Scientist: A phenylalanine in a target loop stands out at this site, surrounded by hydrophobic side chains from a 71-residue minibinder. The target is serine acetyltransferase from Enterobacter wuhouensis, possibly just one domain.

The target sequence is: MSSLNRKYSIDINPMARIGAGMKIVHFSCIVMRGHTVIGKNAVIRQGVTIGARRDEDTGFTTIGDNVEIGANSCILGDINVGHNVTIGALTFINKDIPDNSVVYSSKEMFIRSK

The starting binder is: QSVRIKDSNKIYLINQAFKIMIERSGVSPDGTFTFDEEDGNTVIKLIDEDGKERMIAVIDKDGILDIKPLN

Backbone model:
Amino acid sequence: MSSLNRKYSIDINPMARIGAGMKIVHFSCIVMRGHTVIGKNAVIRQGVTIGARRDEDTGFTTIGDNVEIGANSCILGDINVGHNVTIGALTFINKDIPDNSVVYSSKEMFIRSK
Amino acid sequence: QSVRIKDSNKIYLINQAFKIMIERSGVSPDGTFTFDEEDGNTVIKLIDEDGKERMIAVIDKDGILDIKPLN
Repeated sequence: MSSLNRKYSIDINPMARIGAGMKIVHFSCIVMRGHTVIGKNAVIRQGVTIGARRDEDTGFTTIGDNVEIGANSCILGDINVGHNVTIGALTFINKDIPDNSVVYSSKEMFIRSK
Repeated sequence: QSVRIKDSNKIYLINQAFKIMIERSGVSPDGTFTFDEEDGNTVIKLIDEDGKERMIAVIDKDGILDIKPLN
């Protein structure tokens, strides 16, 4: 008995609720907690995690309509992401995001000699 | 060869569809799953990296998942 979930997994907890029109682009390493509600027309790319920030989080992660979630981004905790939001790749979300937003992370690179 | 599964939980059926469509088609993760609604049914397609539709799953209003290949 093989399970491709270990290698190329999409792991959506059965308690999650997902609106029509979703796309999963590059369907690898997608994880979604049970306390998740996603609206219509979501686009989710590889490596996206929607999870609890802490074990005692008992609320919901709610995500509106027409949200795009860039590769390897994390949406953690009992938060609300509004409608028409674009989340860039490698973006860490742990607070509410208003409707009609573009969210991305700015990262500094530190380089040193070996 | 079609696969039919009945359950009251739509997300459970969707997860089963993912597993079965990937396993039966061998489509790489560079592909895409799409979700549509047609006449109250949920229609899931697996599209390979070249844009070819390889598998289809339909979850009807009665909670029956039916999975089959596309040409």

Colleague: That residue is the target's Phe27. The structures here are predicted, and every judgment of binding is computed from them rather than measured. Each variant is compared with the baseline, the best design so far.

Scientist: In the binder's helix, Ile11 touches target Ile12, Pro14, Ala16 and Ile18, while Phe18 touches target Ile10, Ile12 and Ile24. Does Ile11Leu with Phe18Leu bind more tightly or more loosely?

Colleague: More loosely, by prediction, so the baseline stays. No reliable placement emerges. Leucine may fit this hydrophobic patch less well, but neither replacement can be singled out.

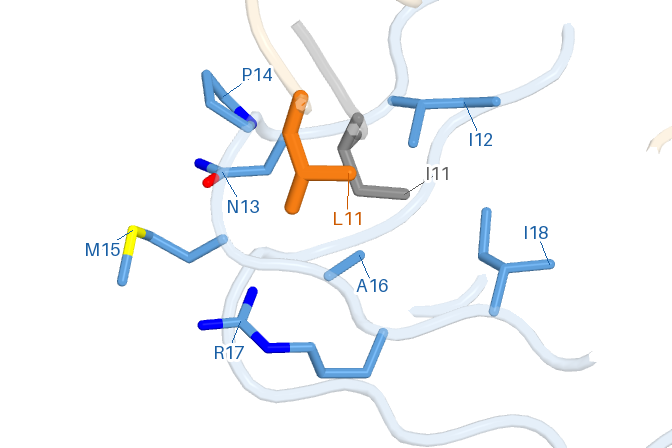
Ile11Leu is shown with the old side chain gray, the new one orange, and target residues including Ile12, Pro14 and Ile18 blue. In every panel, a dashed line is a polar contact in that particular model; a bond that most other predictions lack is treated as absent in the text.

Scientist: Binder Ile22, further along the helix, rests against target Phe27. Would Ile11Gly with Ile22Leu improve on the baseline?

Colleague: No, it is a predicted setback, with no dependable bound structure. Glycine removes the side chain facing target Ile12 and Pro14 and may loosen the helix, though the leucine could also contribute.

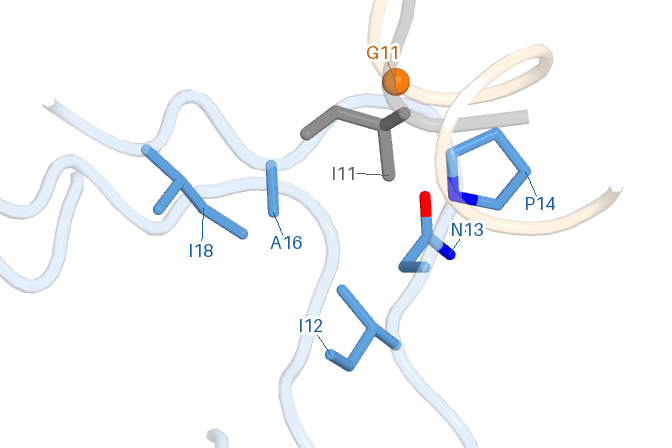
Ile11Gly is shown beside target Ile12, Pro14, Ala16 and Ile18.

Scientist: Gly31, in a binder loop, shares a backbone hydrogen bond with target His26. Tell me plainly whether Gly31Asn helps or harms.

Colleague: It harms predicted binding, and the binder's position becomes uncertain. The loop may need a backbone shape that glycine adopts most easily.

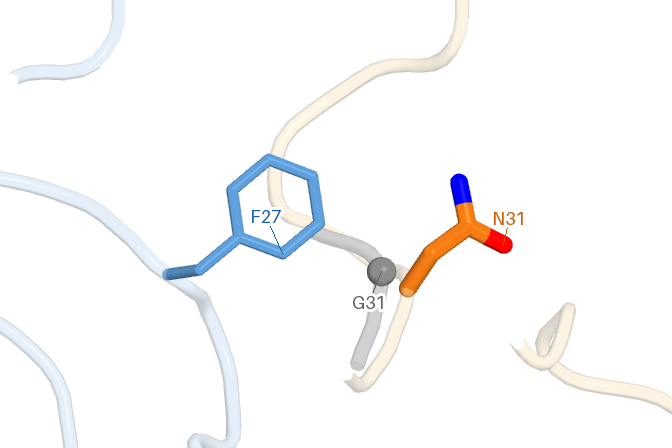
Gly31Asn is shown near target Phe27.

Scientist: Asn15, on the binder's helix, touches target Ile12 and hydrogen-bonds to its backbone. Does Asn15Arg gain or lose affinity?

Colleague: It loses modelled affinity and has no trustworthy placement. Arginine is probably too long to reproduce the short amide's bond.

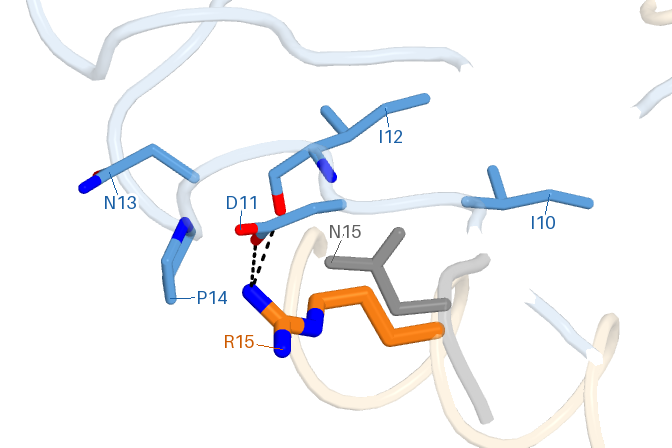
Asn15Arg is shown with target Ile10 through Pro14.

Scientist: Binder Ile22 and Leu46, the latter on the third strand, both touch target Phe27. Is binding tighter or looser with Ile22Val and Leu46Phe?

Colleague: Looser, the prediction says, with no clear bound arrangement. Shrinking one side chain while enlarging the other may distort the pocket around Phe27.

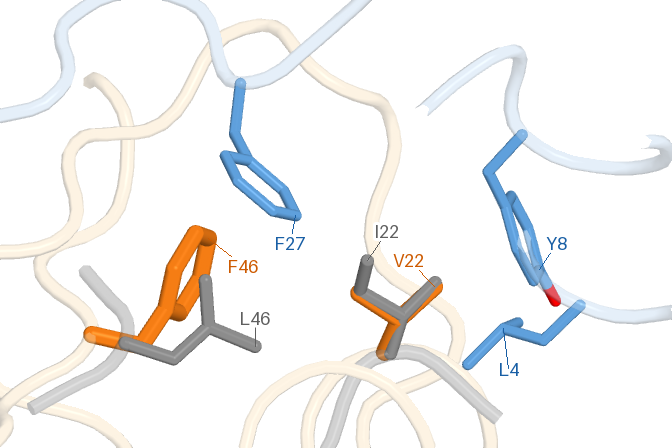
Ile22Val and Leu46Phe are shown with target Leu4, Tyr8 and Phe27.

Scientist: Asp7 on the binder's first strand and Lys68 in a loop make no steady target contact. Would Asp7Ser with Lys68Ser be an improvement?

Colleague: Yes, a computed improvement, and this variant becomes the baseline. Neither serine holds a target contact, so the contacts do not explain the gain, and neither replacement can take sole credit.

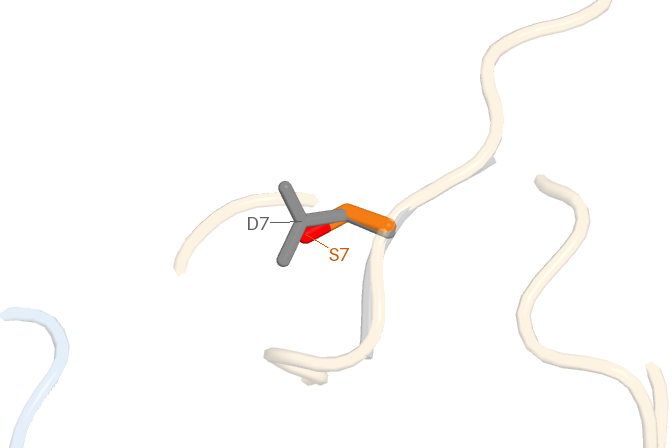
Asp7Ser is shown, with no target residue close enough to draw.

Scientist: On this baseline, binder Gly31 still bonds to the backbone of target His26. Does Gly31Asn help or harm here?

Colleague: It harms predicted binding greatly, leaving no credible docking. The serines evidently do not relieve the loop's apparent need for glycine.

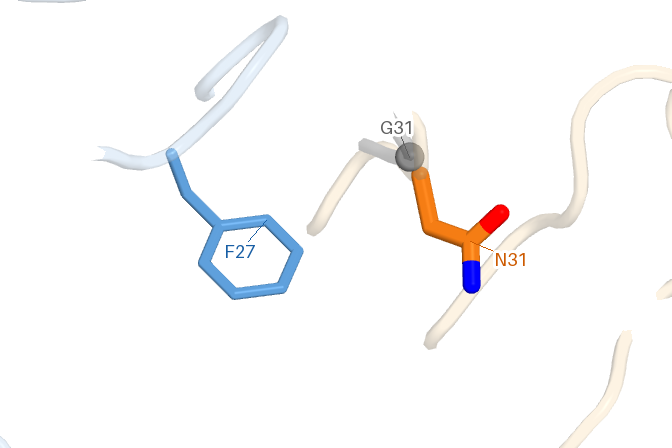
Gly31Asn is shown beside target Phe27.

Scientist: Phe33, on the binder's second strand, lies against target Ile10 and Phe27 and pairs its backbone with target Ile24. Does Phe33Asn gain or lose affinity?

Colleague: It is expected to lose a great deal, and its contacts cannot be assigned. A small polar amide probably cannot replace an aromatic ring between those hydrophobic neighbours.

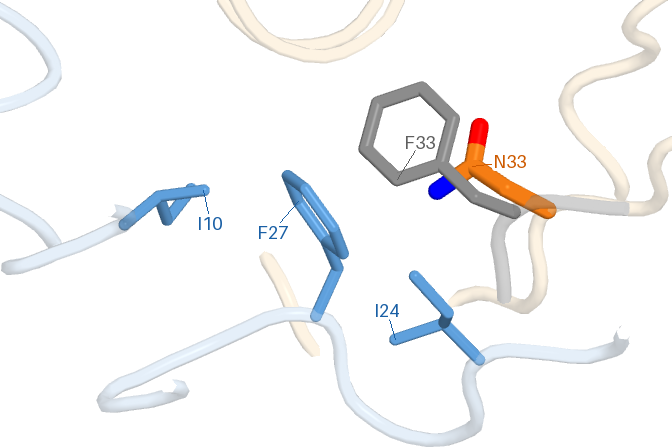
Phe33Asn is shown with target Ile10, Ile24 and Phe27.

Scientist: Back at binder Gly31, the backbone partner of target His26, does Gly31Thr bind more tightly or more loosely?

Colleague: Far more loosely in the prediction, without a settled placement. Threonine branches close to the backbone and, like asparagine, may not suit the shape or space available.

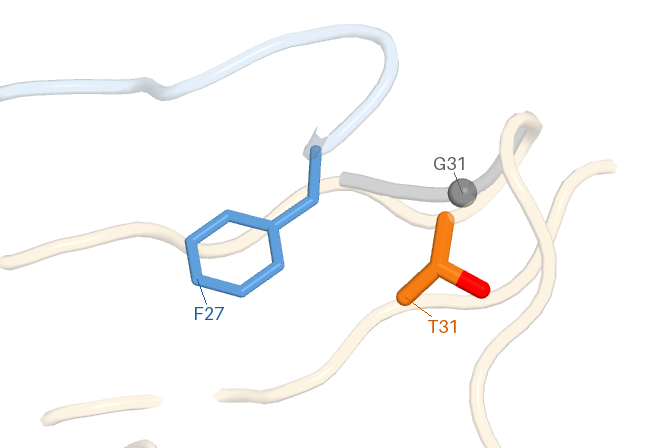
Gly31Thr is shown near target Phe27.

Scientist: In the baseline, binder Ile11 touches target Ile12, Pro14 and Ile18. Would switching to Ile11Met improve the design?

Colleague: Yes, it is a predicted improvement and joins the serines in the baseline. Methionine touches the same residues, so the contacts alone do not explain it. Its flexible, unbranched chain may settle more comfortably into that hydrophobic patch.

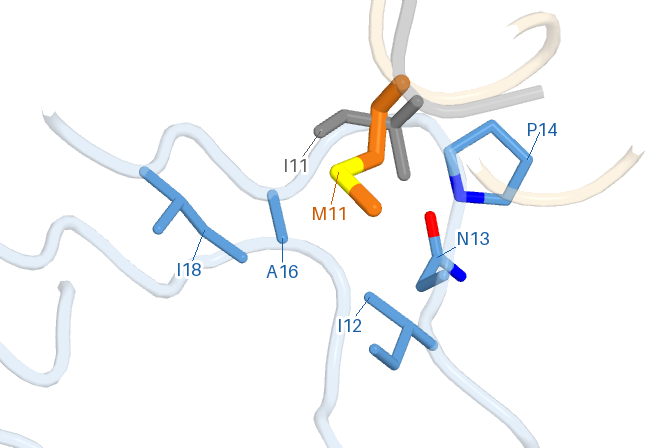
Ile11Met is shown with target Ile12, Pro14, Ala16 and Ile18.

Scientist: Glu23, on the binder's helix, hydrogen-bonds to target Ser2. Does Glu23Val help or harm?

Colleague: It does large harm to computed binding. Valine keeps no steady target contact. Its side chain cannot hydrogen-bond and is less suited to a helix, and both may matter.

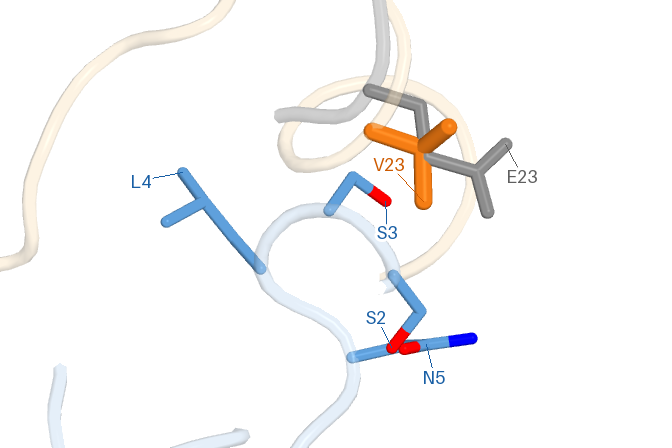
Glu23Val is shown with target Ser2 through Asn5.

Scientist: In the binder's loop, Ser28 grazes target Phe27, while Pro29 rests on target Tyr8 and Phe27 and shares a backbone hydrogen bond with the latter. Does Ser28Leu with Pro29Tyr gain or lose affinity?

Colleague: Predicted affinity drops sharply. The leucine only brushes target Tyr8 and Phe27, and the tyrosine skims target His26, Phe27 and Ser28. The backbone bond to Phe27 disappears, as does binder Asp30's bond to target His26. The bulkier pair probably displaces the loop, outweighing new contacts of binder Met11 with target Ala16 and binder Phe18 with target Ile12.

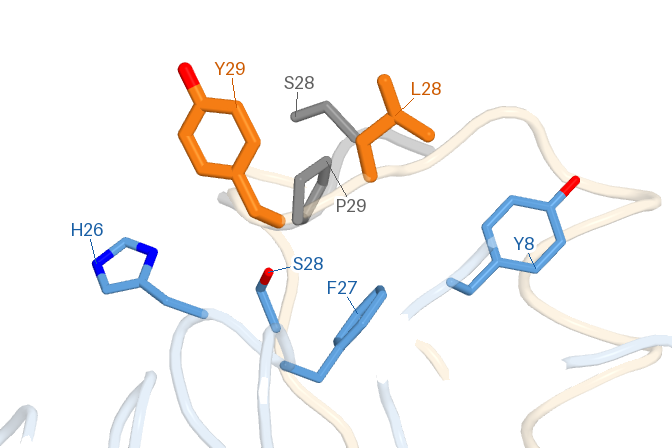
Ser28Leu and Pro29Tyr are shown with target Tyr8, His26, Phe27 and Ser28.

Scientist: Binder Met11 covers target Ile12, Pro14 and Ile18, and binder Gly31 bonds to target His26. Is Met11Gly with Gly31Ala tighter or looser?

Colleague: Much looser, as modelled, with no convincing complex. Stripping a hydrophobic side chain and restricting the loop could each be costly, but this variant cannot separate them.

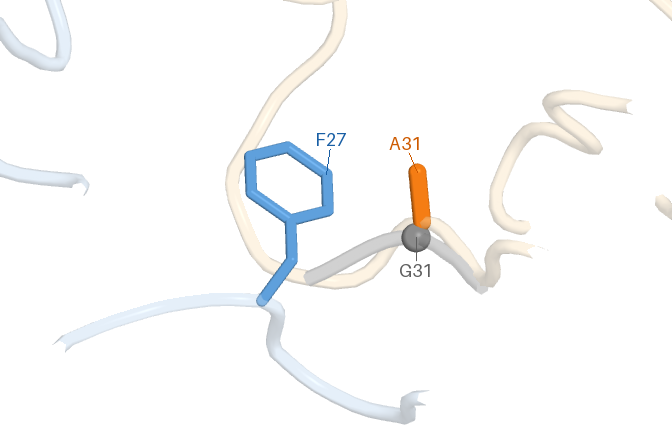
Gly31Ala is shown near target Phe27.

Scientist: Binder Glu23 bonds to target Ser2, and binder Pro29 meets target Tyr8 and Phe27. Would Glu23Lys with Pro29Ala improve on the baseline?

Colleague: No, it is a predicted setback. Lysine finds no steady partner, while alanine keeps the Tyr8 contact and the backbone bond to Phe27 but no longer nestles against it. Binder Val27 also leaves Phe27, and binder Asn9 loses its bond to target Pro14. The drop is smaller than with Glu23Val, suggesting that the Ser2 bond was only part of that earlier loss.

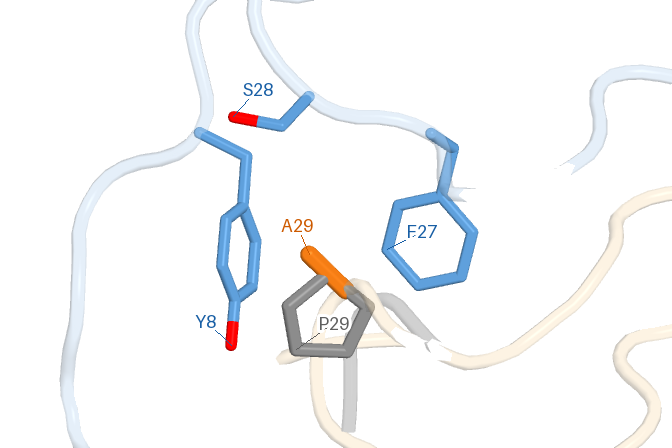
Pro29Ala is shown with target Tyr8, Phe27 and Ser28.

Scientist: Phe35, on the binder's second strand, pairs its backbone with target Gly21 and Met22 and leans on Met22. Tell me plainly whether Phe35Val helps or harms.

Colleague: It helps predicted binding and is carried into the baseline. The same contacts persist, so the ring appears unnecessary. Valine's preference for strands may steady the backbone pairing.

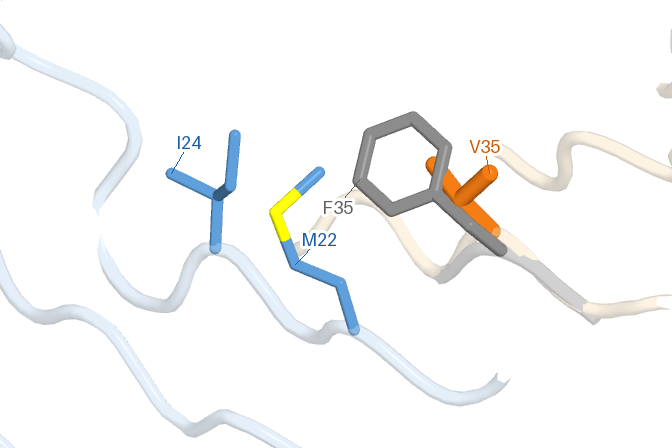
Phe35Val is shown with target Met22 and Ile24.

Scientist: Binder Asn15 still hydrogen-bonds to the backbone of target Ile12. Does Asn15Phe gain or lose affinity?

Colleague: It loses heavily, by prediction. The ring reaches target Ile10 and Asp11 but cannot make that bond. Binder Met11 also loses contact with target Ile12, and binder Asp36 loses its bond to target Gly21. Together with Asn15Arg, this suggests the position needs a short polar side chain.

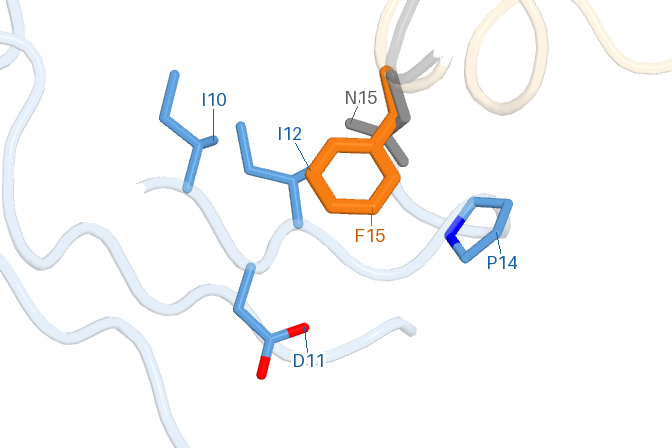
Asn15Phe is shown with target Ile10, Asp11, Ile12 and Pro14.

Scientist: Phe18, on the binder's helix, now sits against target Ile10 and Ile24. Does Phe18Asn bind more tightly or more loosely?

Colleague: Far more loosely is the expectation, and the binder cannot be placed reliably. Asparagine probably covers those isoleucines poorly and puts a polar group on an oily surface.

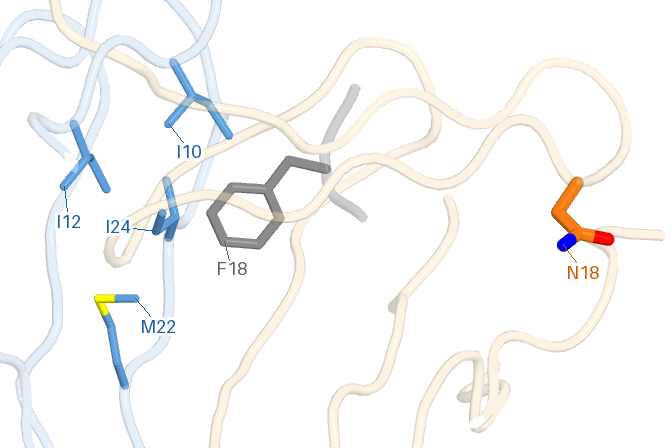
Phe18Asn is laid onto the earlier design's pose, with target Ile10, Ile12, Met22 and Ile24.

Scientist: Binder Pro29 touches target Phe27 and bonds to its backbone, while Thr32, on the binder's second strand, touches target Lys23 and Val25. Would Pro29Val with Thr32Val be an improvement?

Colleague: No, a computed setback. Binder Val29 touches target Ser28 instead of Phe27 and loses the backbone bond, and binder Val32 keeps only target Val25. A shifted loop may be responsible, though either replacement could contribute.

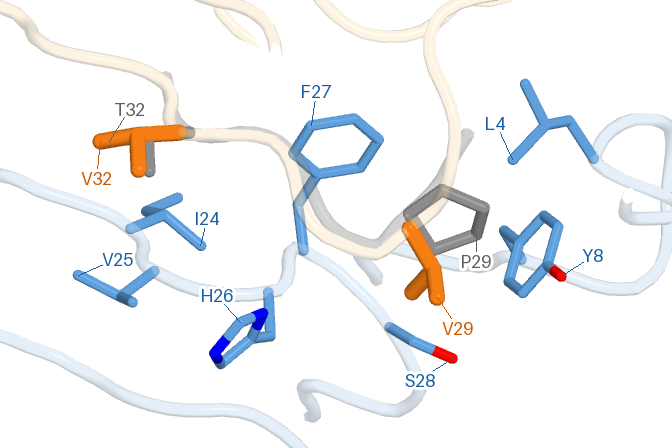
Pro29Val and Thr32Val are shown with target residues including Tyr8, Val25, Phe27 and Ser28.

Scientist: Which design is best overall?

Colleague: The one carrying Asp7Ser, Ile11Met, Phe35Val and Lys68Ser. It is predicted to bind far better than the start, with a confidently modelled interface.

Its sequence is: QSVRIKSSNKMYLINQAFKIMIERSGVSPDGTFTVDEEDGNTVIKLIDEDGKERMIAVIDKDGILDISPLN

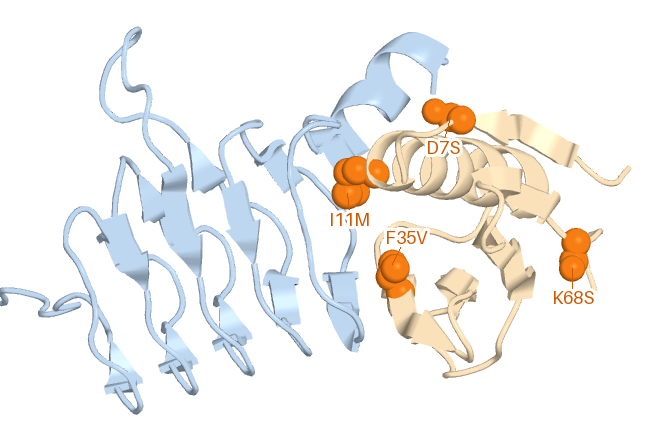
The whole final complex is shown with the target pale blue, the binder pale orange, and side chains that differ from the start as orange spheres.

Scientist: So what does this target want from a binder?

Colleague: The predictions favor a loop and strand, binder positions 29 to 35, whose backbone pairs with the target between Gly21 and Phe27. They prefer proline at 29, glycine at 31 and valine over phenylalanine at 35. Beside that pairing, they favor hydrophobic cover: binder Phe18 and Phe33 around target Ile10, and a flexible Met11 against target Ile12, Pro14 and Ile18. Binder Ile22, Val27 and Leu46 surround target Phe27, although their separate contributions, like that of Pro29, are not isolated.

Among the binder's polar residues, the predictions favor a short amide at 15 to meet the backbone of target Ile12, and the pair of serines at 7 and 68 for reasons the contacts leave open. They also favor keeping Glu23, though its bond to target Ser2 is not a steady part of the final interface. They argue against adding a side chain at 31, putting bulk at 15 or at 28 and 29 together, and trading the rings at 18 or 33 for small polar groups.